Our target was a type II toxin-antitoxin system HicA family toxin from Acinetobacter.

Target sequence: MFISETNKEFKDMNISNNRTIDRAAKALIKEGWTYRQSKGGHVVLKDPKTGFSLPAPVSPSCHRAEKNWLSAVKKIRQGVRP

Starting minibinder: SMKLEDFKEDLRETVEELAERYPSKSEAIQKAFDRILDLIDELDPDSDDEFFMAWQMAMGIIQKEVLDPQQ

Modelled complex:
């Protein structure tokens, strides 16, 4: 079940060990994105506008992974085709 | 690290939600997912970065089927 910003416990969650991703994910939840814990151990974030979702990497290996995640968020928000 | 079968199950749940959300595209979405599973098996992802990239590949393929205005 996806959870919204009205559940204040998300602020205490460690969504990602990458600080940039963790902050961005929490900001998306504050904007109205929902989230759930996945069976694979990731928080999955869903854009309520489009229904598309993506997991937040727990331990991304480099800044390229961070950039790719943020780019994916942007594409989902805009409904842009790849 | 994530297991491939748990990754596939998480992805399947997301794809099923998308098929429900876009019911006129449900058949196309599910056919795309069959192809996505074959691609994931070939990629054989084994790290958080590789799993994320496989997820993004999957979502990009499905976005193309769902949000393409050419129908």
């Amino acid at each position: 079940m996806f959870i919204s910003e009205t559940n204040k416990e998300f602020k205490d969650m460690n969504i990602s060990n990458n600080r940039t991703i963790d902050r961005a994910a929490k900001a998306l939840i504050k904007e109205g994105w929902t989230y759930r814990q996945s069976k694979g151990g990731h928080v999955v974030l869903k854009d309520p506008k489009t229904g598309f979702s993506l997991p937040a990497p727990v331990s991304p290996s480099c800044h390229r992974a961070e950039k790719n995640w943020l780019s994916a968020v942007k594409k989902i928000r805009q409904g842009v085709r790849p | 690290s994530m297991k491939l079968e748990d990754f596939k199950e998480d992805l399947r749940e997301t794809v099923e939600e998308l098929a429900e959300r876009y019911p006129s595209k449900s058949e196309a979405i599910q056919k795309a997912f069959d192809r996505i599973l074959d691609l994931i098996d070939e990629l054989d992802p084994d790290s958080d970065d590789e799993f994320f990239m496989a997820w993004q590949m999957a979502m990009g393929i499905i976005q193309k089927e769902v949000l393409d205005p050419q129908q």

Every structure and binding outcome here was predicted by computation, and none was measured.

The first candidate carried the swap D48N in the binder's third helix, where the aspartate had hydrogen-bonded to the backbone of target S59. After this swap, the binder was predicted to gain affinity over the start, and it became the running best. The asparagine made no lasting contact with the target. Elsewhere, binder F52 gained packing against target H42 and A56, and binder M59 against target S53, while the first helix lost polar contacts with target R36 and S38. The benefit may therefore have come from a shift in how the binder sat.

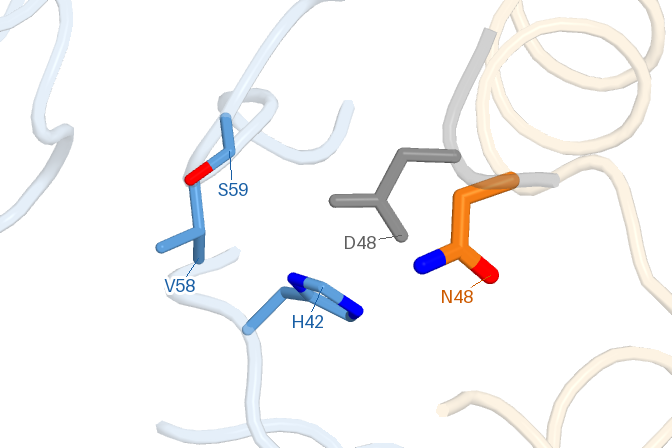
D48N near target H42, V58 and S59, with the old side chain in gray, the new one in orange and target residues in blue. Only one of the repeated predictions is pictured each time, with dashes for its possible hydrogen bonds; the text counts only contacts that most of the models share.

The next candidate combined Y22W and Q63E. Binder Y22, in a loop, had touched target T50 and F52 and hydrogen-bonded to the T50 backbone. Binder Q63, in the third helix, had touched target F52 and bonded to the backbone of target K75. The modelled interface was far worse than that of the running best, and both swaps were dropped. No reliable binding arrangement emerged, so the contacts could not explain the loss.

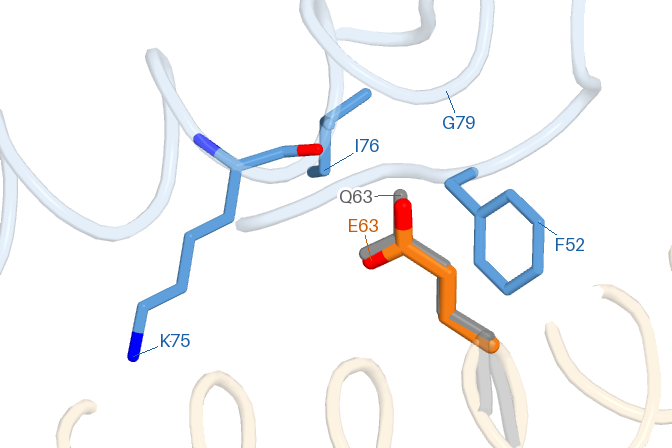
Q63E, overlaid on the earlier design's pose, near target F52, K75, I76 and G79.

Then came N48E with D49Q. Binder N48 had lacked a steady partner, while its neighbor D49 had packed against and hydrogen-bonded to target S61. This candidate was predicted to bind more tightly and became the running best. E48 hydrogen-bonded to target H42 and the backbone of target V58 and S59, and lay against target H42 and P57, whereas Q49 only grazed target S61. Glutamate's extra reach plausibly made that network possible, although the two swaps were not separated.

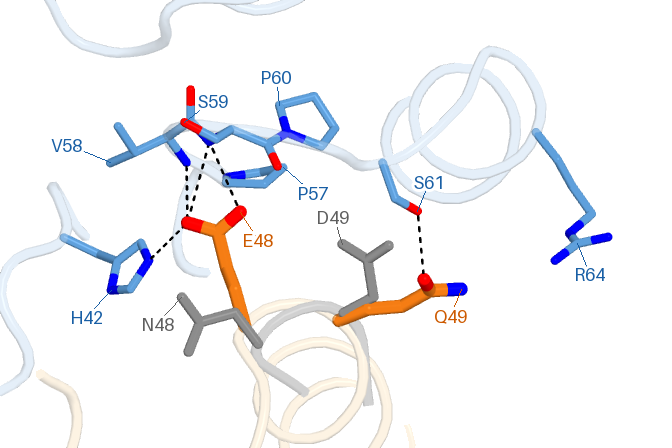
N48E and D49Q beside target H42 and the loop from P57 to S61.

E9K and L18R both fell in the binder's first helix. E9 had formed a salt bridge with target K39, and L18 had rested on target G51 and F52. The prediction was a large loss in affinity, and the pair was discarded. There was no dependable complex to inspect. Lysine may have repelled target K39, or arginine may have suited the nonpolar contact poorly.

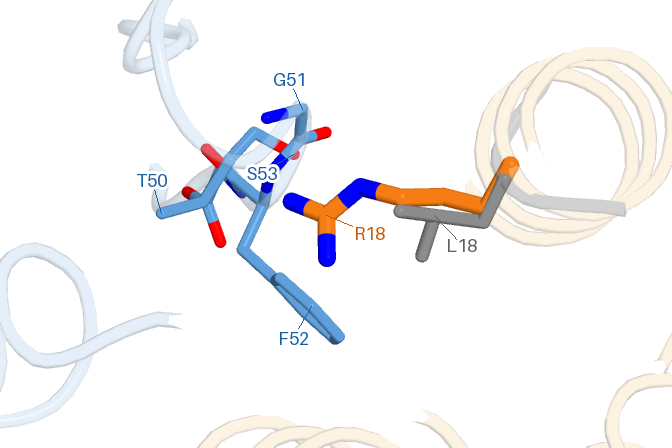
L18R, overlaid on the earlier design's pose, beside target T50, G51, F52 and S53.

The following candidate paired D44G with F52I. Binder D44, in a loop, had no stable target contact, and binder F52, in the third helix, had leaned on target P55 and P57. The computed interface was better, making this the running best. G44 remained without a partner, and I52 kept the contact with target P57. A smaller hydrophobic side chain may have fitted more comfortably, or glycine may have eased the loop, but no new contact accounted for the gain.

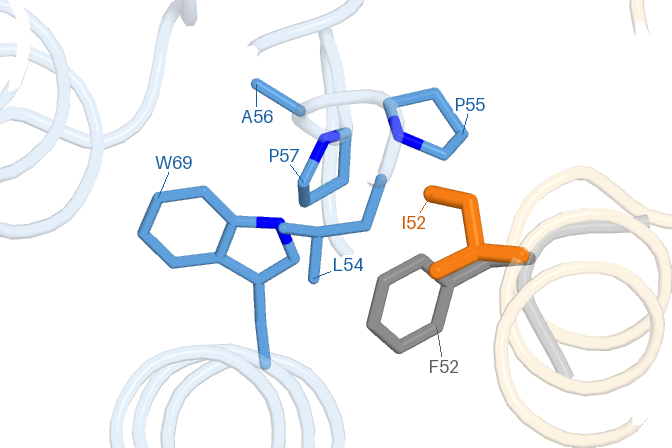
Binder swap F52I among target L54, P55, A56, P57 and W69.

E48V came alone, replacing the glutamate that had bonded to target H42, V58 and S59. The candidate was expected to bind far more loosely, so E48 stayed. It found no convincing placement on the target. Valine's short, nonpolar side chain cannot form hydrogen bonds, which suggested that this site needed a polar group.

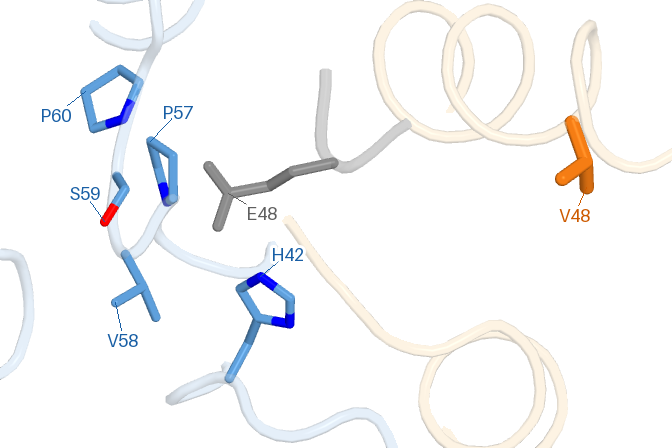
E48V, overlaid on the earlier design's pose, near target H42 and P57 through P60.

Next were E13Q, R21A and Q71L. In the binder's first helix, E13 had formed a salt bridge with target R36, while R21 had bonded to the backbone of target P48, K49 and T50 and lain against target T50 and G51. The binder's terminal Q71 had no regular partner. Predicted affinity fell, and the running best stood. Q13 still touched target R36 but without the charge pairing, neither A21 nor L71 engaged the target, and binder E9 lost its bridge to target K39. These losses probably added up.

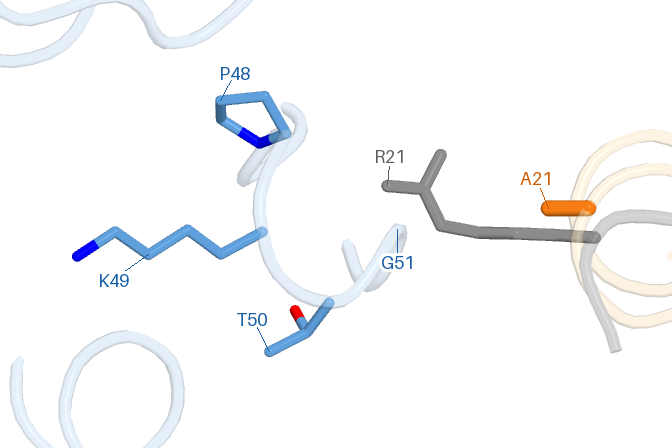
R21A beside target P48, K49, T50 and G51.

Another candidate brought together Y22L, Q56L and I62Y. Binder Y22 had touched target T50 and bonded to its backbone, while Q56 and I62, in the third helix, had met target A72 and F52, respectively. The interface was predicted to be far worse, and none of the swaps was kept. With no trustworthy complex, the cause stayed open, though a lost hydrogen bond at binder position 22 or crowding at 62 was plausible.

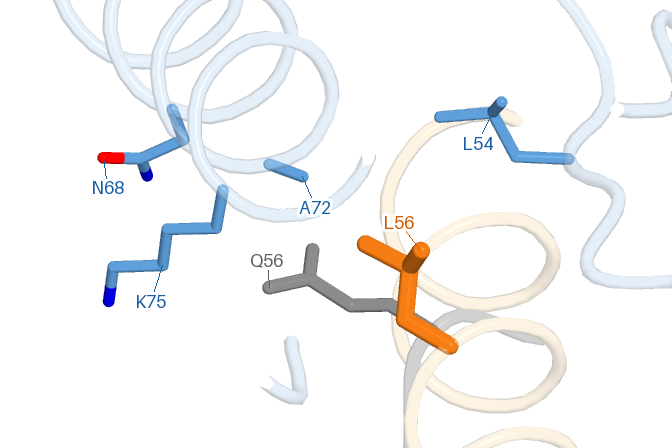
Q56L near target L54, N68, A72 and K75.

E17K, L18E and W55F followed. Binder E17 had touched target F2 and formed a salt bridge with target K46, and L18 had covered target G51 and F52. W55, in the third helix, had spread across target V44, S53, L54 and P55 and hydrogen-bonded to that serine. Modelled binding was much looser, and the candidate was set aside. It had no well-defined position on the target. Any of the swaps could have contributed, by reversing a paired charge, putting charge on a nonpolar patch, or removing tryptophan's broad ring and hydrogen-bond donor.

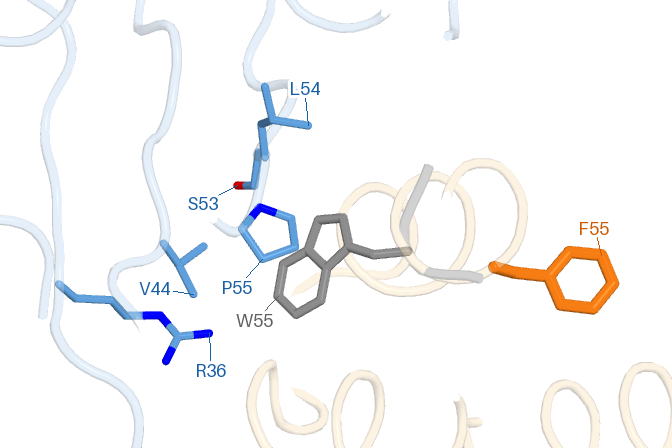
W55F among target R36, V44, S53, L54 and P55.

E17L changed only the first-helix glutamate that had met target F2 and K46. After this swap, predicted affinity was about level with the running best, which stayed in place. Leucine kept the packing against target F2 and gave up the salt bridge, so that bridge appeared dispensable, at least with a hydrophobic replacement.

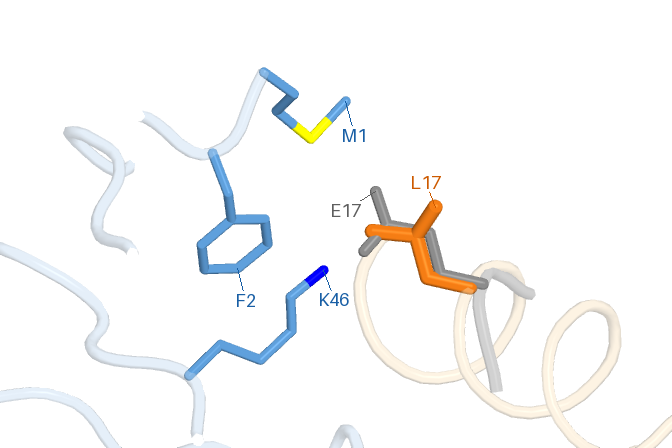
E17L beside target M1, F2 and K46.

D10P and E13Y also altered the first helix. Binder D10 had paired with target R36 and hydrogen-bonded to target S38 and the backbone of target K39 and G40. Binder E13 had paired with the same arginine. The computed interface was far poorer, and both swaps were left behind. No clear binding mode was found. Proline could have both distorted the helix and erased the aspartate's network, though tyrosine also removed a negative charge.

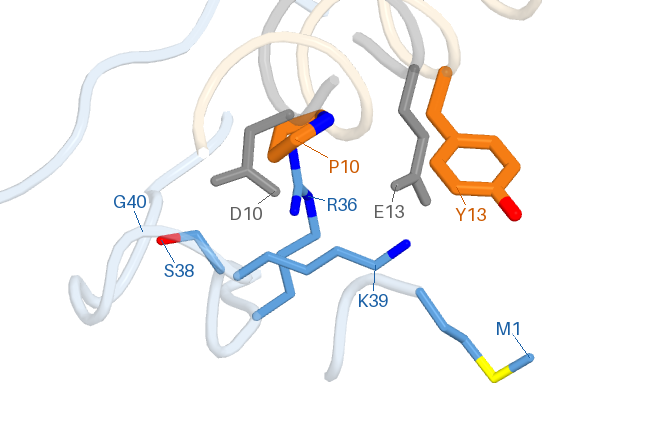
D10P and E13Y, overlaid on the earlier design's pose, near target R36, S38, K39 and G40.

The next pair was T14L and E48L. Binder T14, in the first helix, had hydrogen-bonded to target R36, and E48 to target H42, V58 and S59. This candidate was predicted to hold the target far more loosely and was not kept. Its placement was uncertain. As with valine, a nonpolar residue at binder position 48 was a likely cause, but T14L may have contributed.

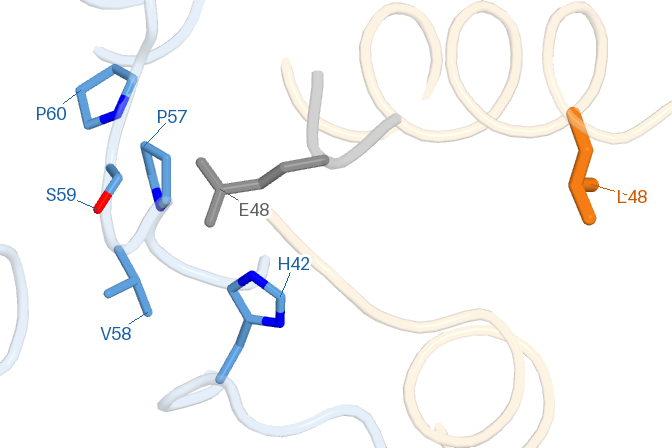
E48L, overlaid on the earlier design's pose, beside target H42 and P57 through P60.

I52W replaced the binder isoleucine that had rested on target P57. Predicted affinity dropped sharply, so I52 remained. The tryptophan touched target L54, P55, W69 and A72 but no longer P57. Reaching more residues did not mean a better fit, and the bulky ring may have kept the helix from seating well.

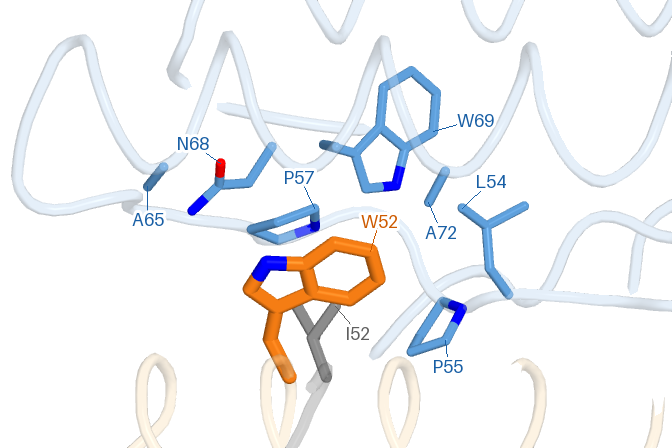
I52W among target L54, P55, P57, W69 and A72.

E48S and Q71G changed the glutamate bonded to target H42, V58 and S59, along with the binder's unengaged last residue. The modelled interface was worse, and the running best was unchanged. Serine kept a hydrogen bond to target H42 but lost those to the loop backbone, while G71 found no partner. Serine was probably too short to span both sites, though its polarity may explain why the loss was milder than with valine.

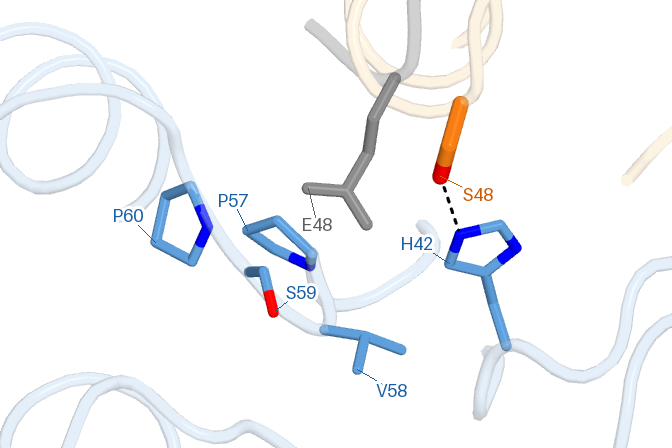
E48S near target H42, P57, V58 and S59.

Then came D6E and R21I in the first helix. Binder D6 had lain against target K39, and R21 had bonded along the target backbone from P48 to T50. Binding was predicted to be far looser, and neither swap was carried forward. No credible complex was available to explain it. Isoleucine, branched close to the backbone, may have fitted this spot poorly, but D6E could not be excluded.

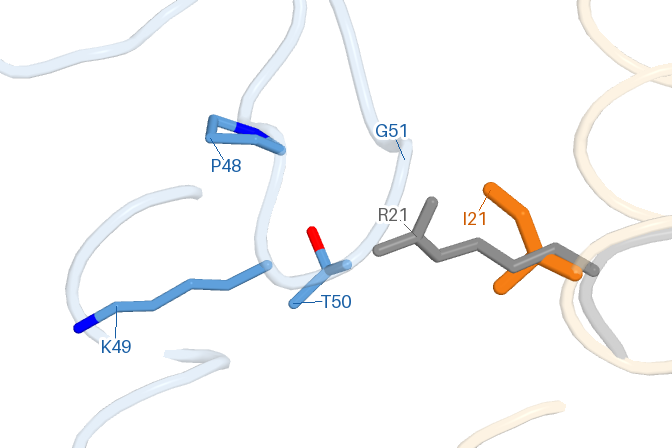
R21I, overlaid on the earlier design's pose, beside target P48 through G51.

Another candidate joined T14A, R21M and Q63E. Binder T14 had bonded to target R36, R21 had bonded to the target backbone from P48 to T50, and Q63 had touched target F52. The prediction was a large gain in affinity, and this became the running best. A14 only brushed target R36 and S53. M21 settled against target T50, G51 and P82, while E63 touched target F52 and V80 and bonded to the V80 backbone. Binder Y22 traded target T50 for V80 and R81.

The gain plausibly came from this new hold on the target's C-terminal tail, with flexible methionine offering packing that alanine and isoleucine could not. No single swap could take the credit, however, and Q63E had also appeared alongside Y22W in a candidate predicted to be far worse.

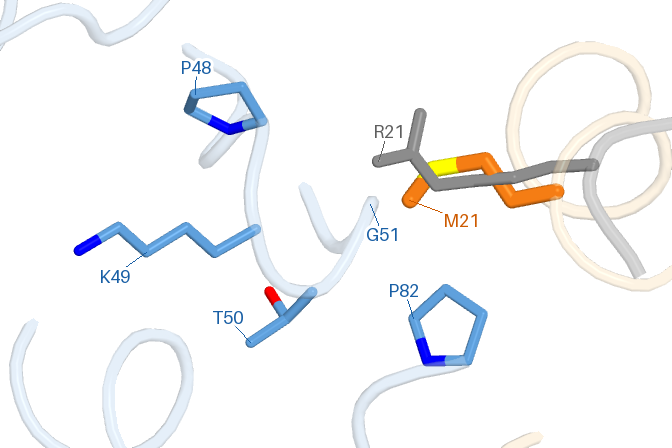
R21M among target P48, K49, T50, G51 and P82.

That candidate was the best overall, with a confidently predicted interface far better than the starting one. It carried T14A, R21M, D44G, D48E, D49Q, F52I and Q63E.

Final sequence: SMKLEDFKEDLREAVEELAEMYPSKSEAIQKAFDRILDLIDELGPDSEQEFIMAWQMAMGIIEKEVLDPQQ

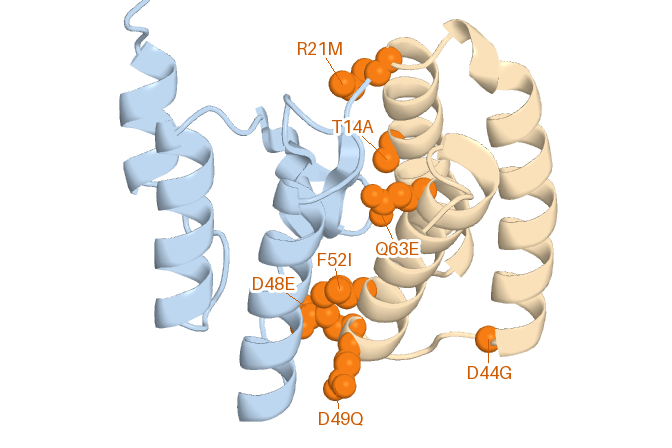
The final complex, with the target in pale blue, the binder in pale orange and side chains that differ from the start as orange spheres.

So what did this target want? In the binder's third helix, the predictions favored glutamate at 48, long and polar enough to join target H42 to the backbone of target V58 and S59, and a modest hydrophobic residue such as isoleucine at 52. Single swaps supported both preferences.

The remaining evidence came from combined swaps and contacts. It favored keeping binder W55 across target V44 and S53 through P55, and acidic residues at binder 9, 10 and 13 facing target R36 and K39. Target F52 was covered by the nonpolar binder residues L18, M59 and L67, while binder M21, Y22 and E63 together held the target's tail, accompanied by a small alanine at 14. Binder position 17 tolerated leucine.

The predictions argued against a nonpolar residue at binder 48 and tryptophan at 52. Less directly, they also disfavored proline at 10, charge at 18, alanine or isoleucine at 21, and removing the first helix's negative charges opposite target R36 and K39.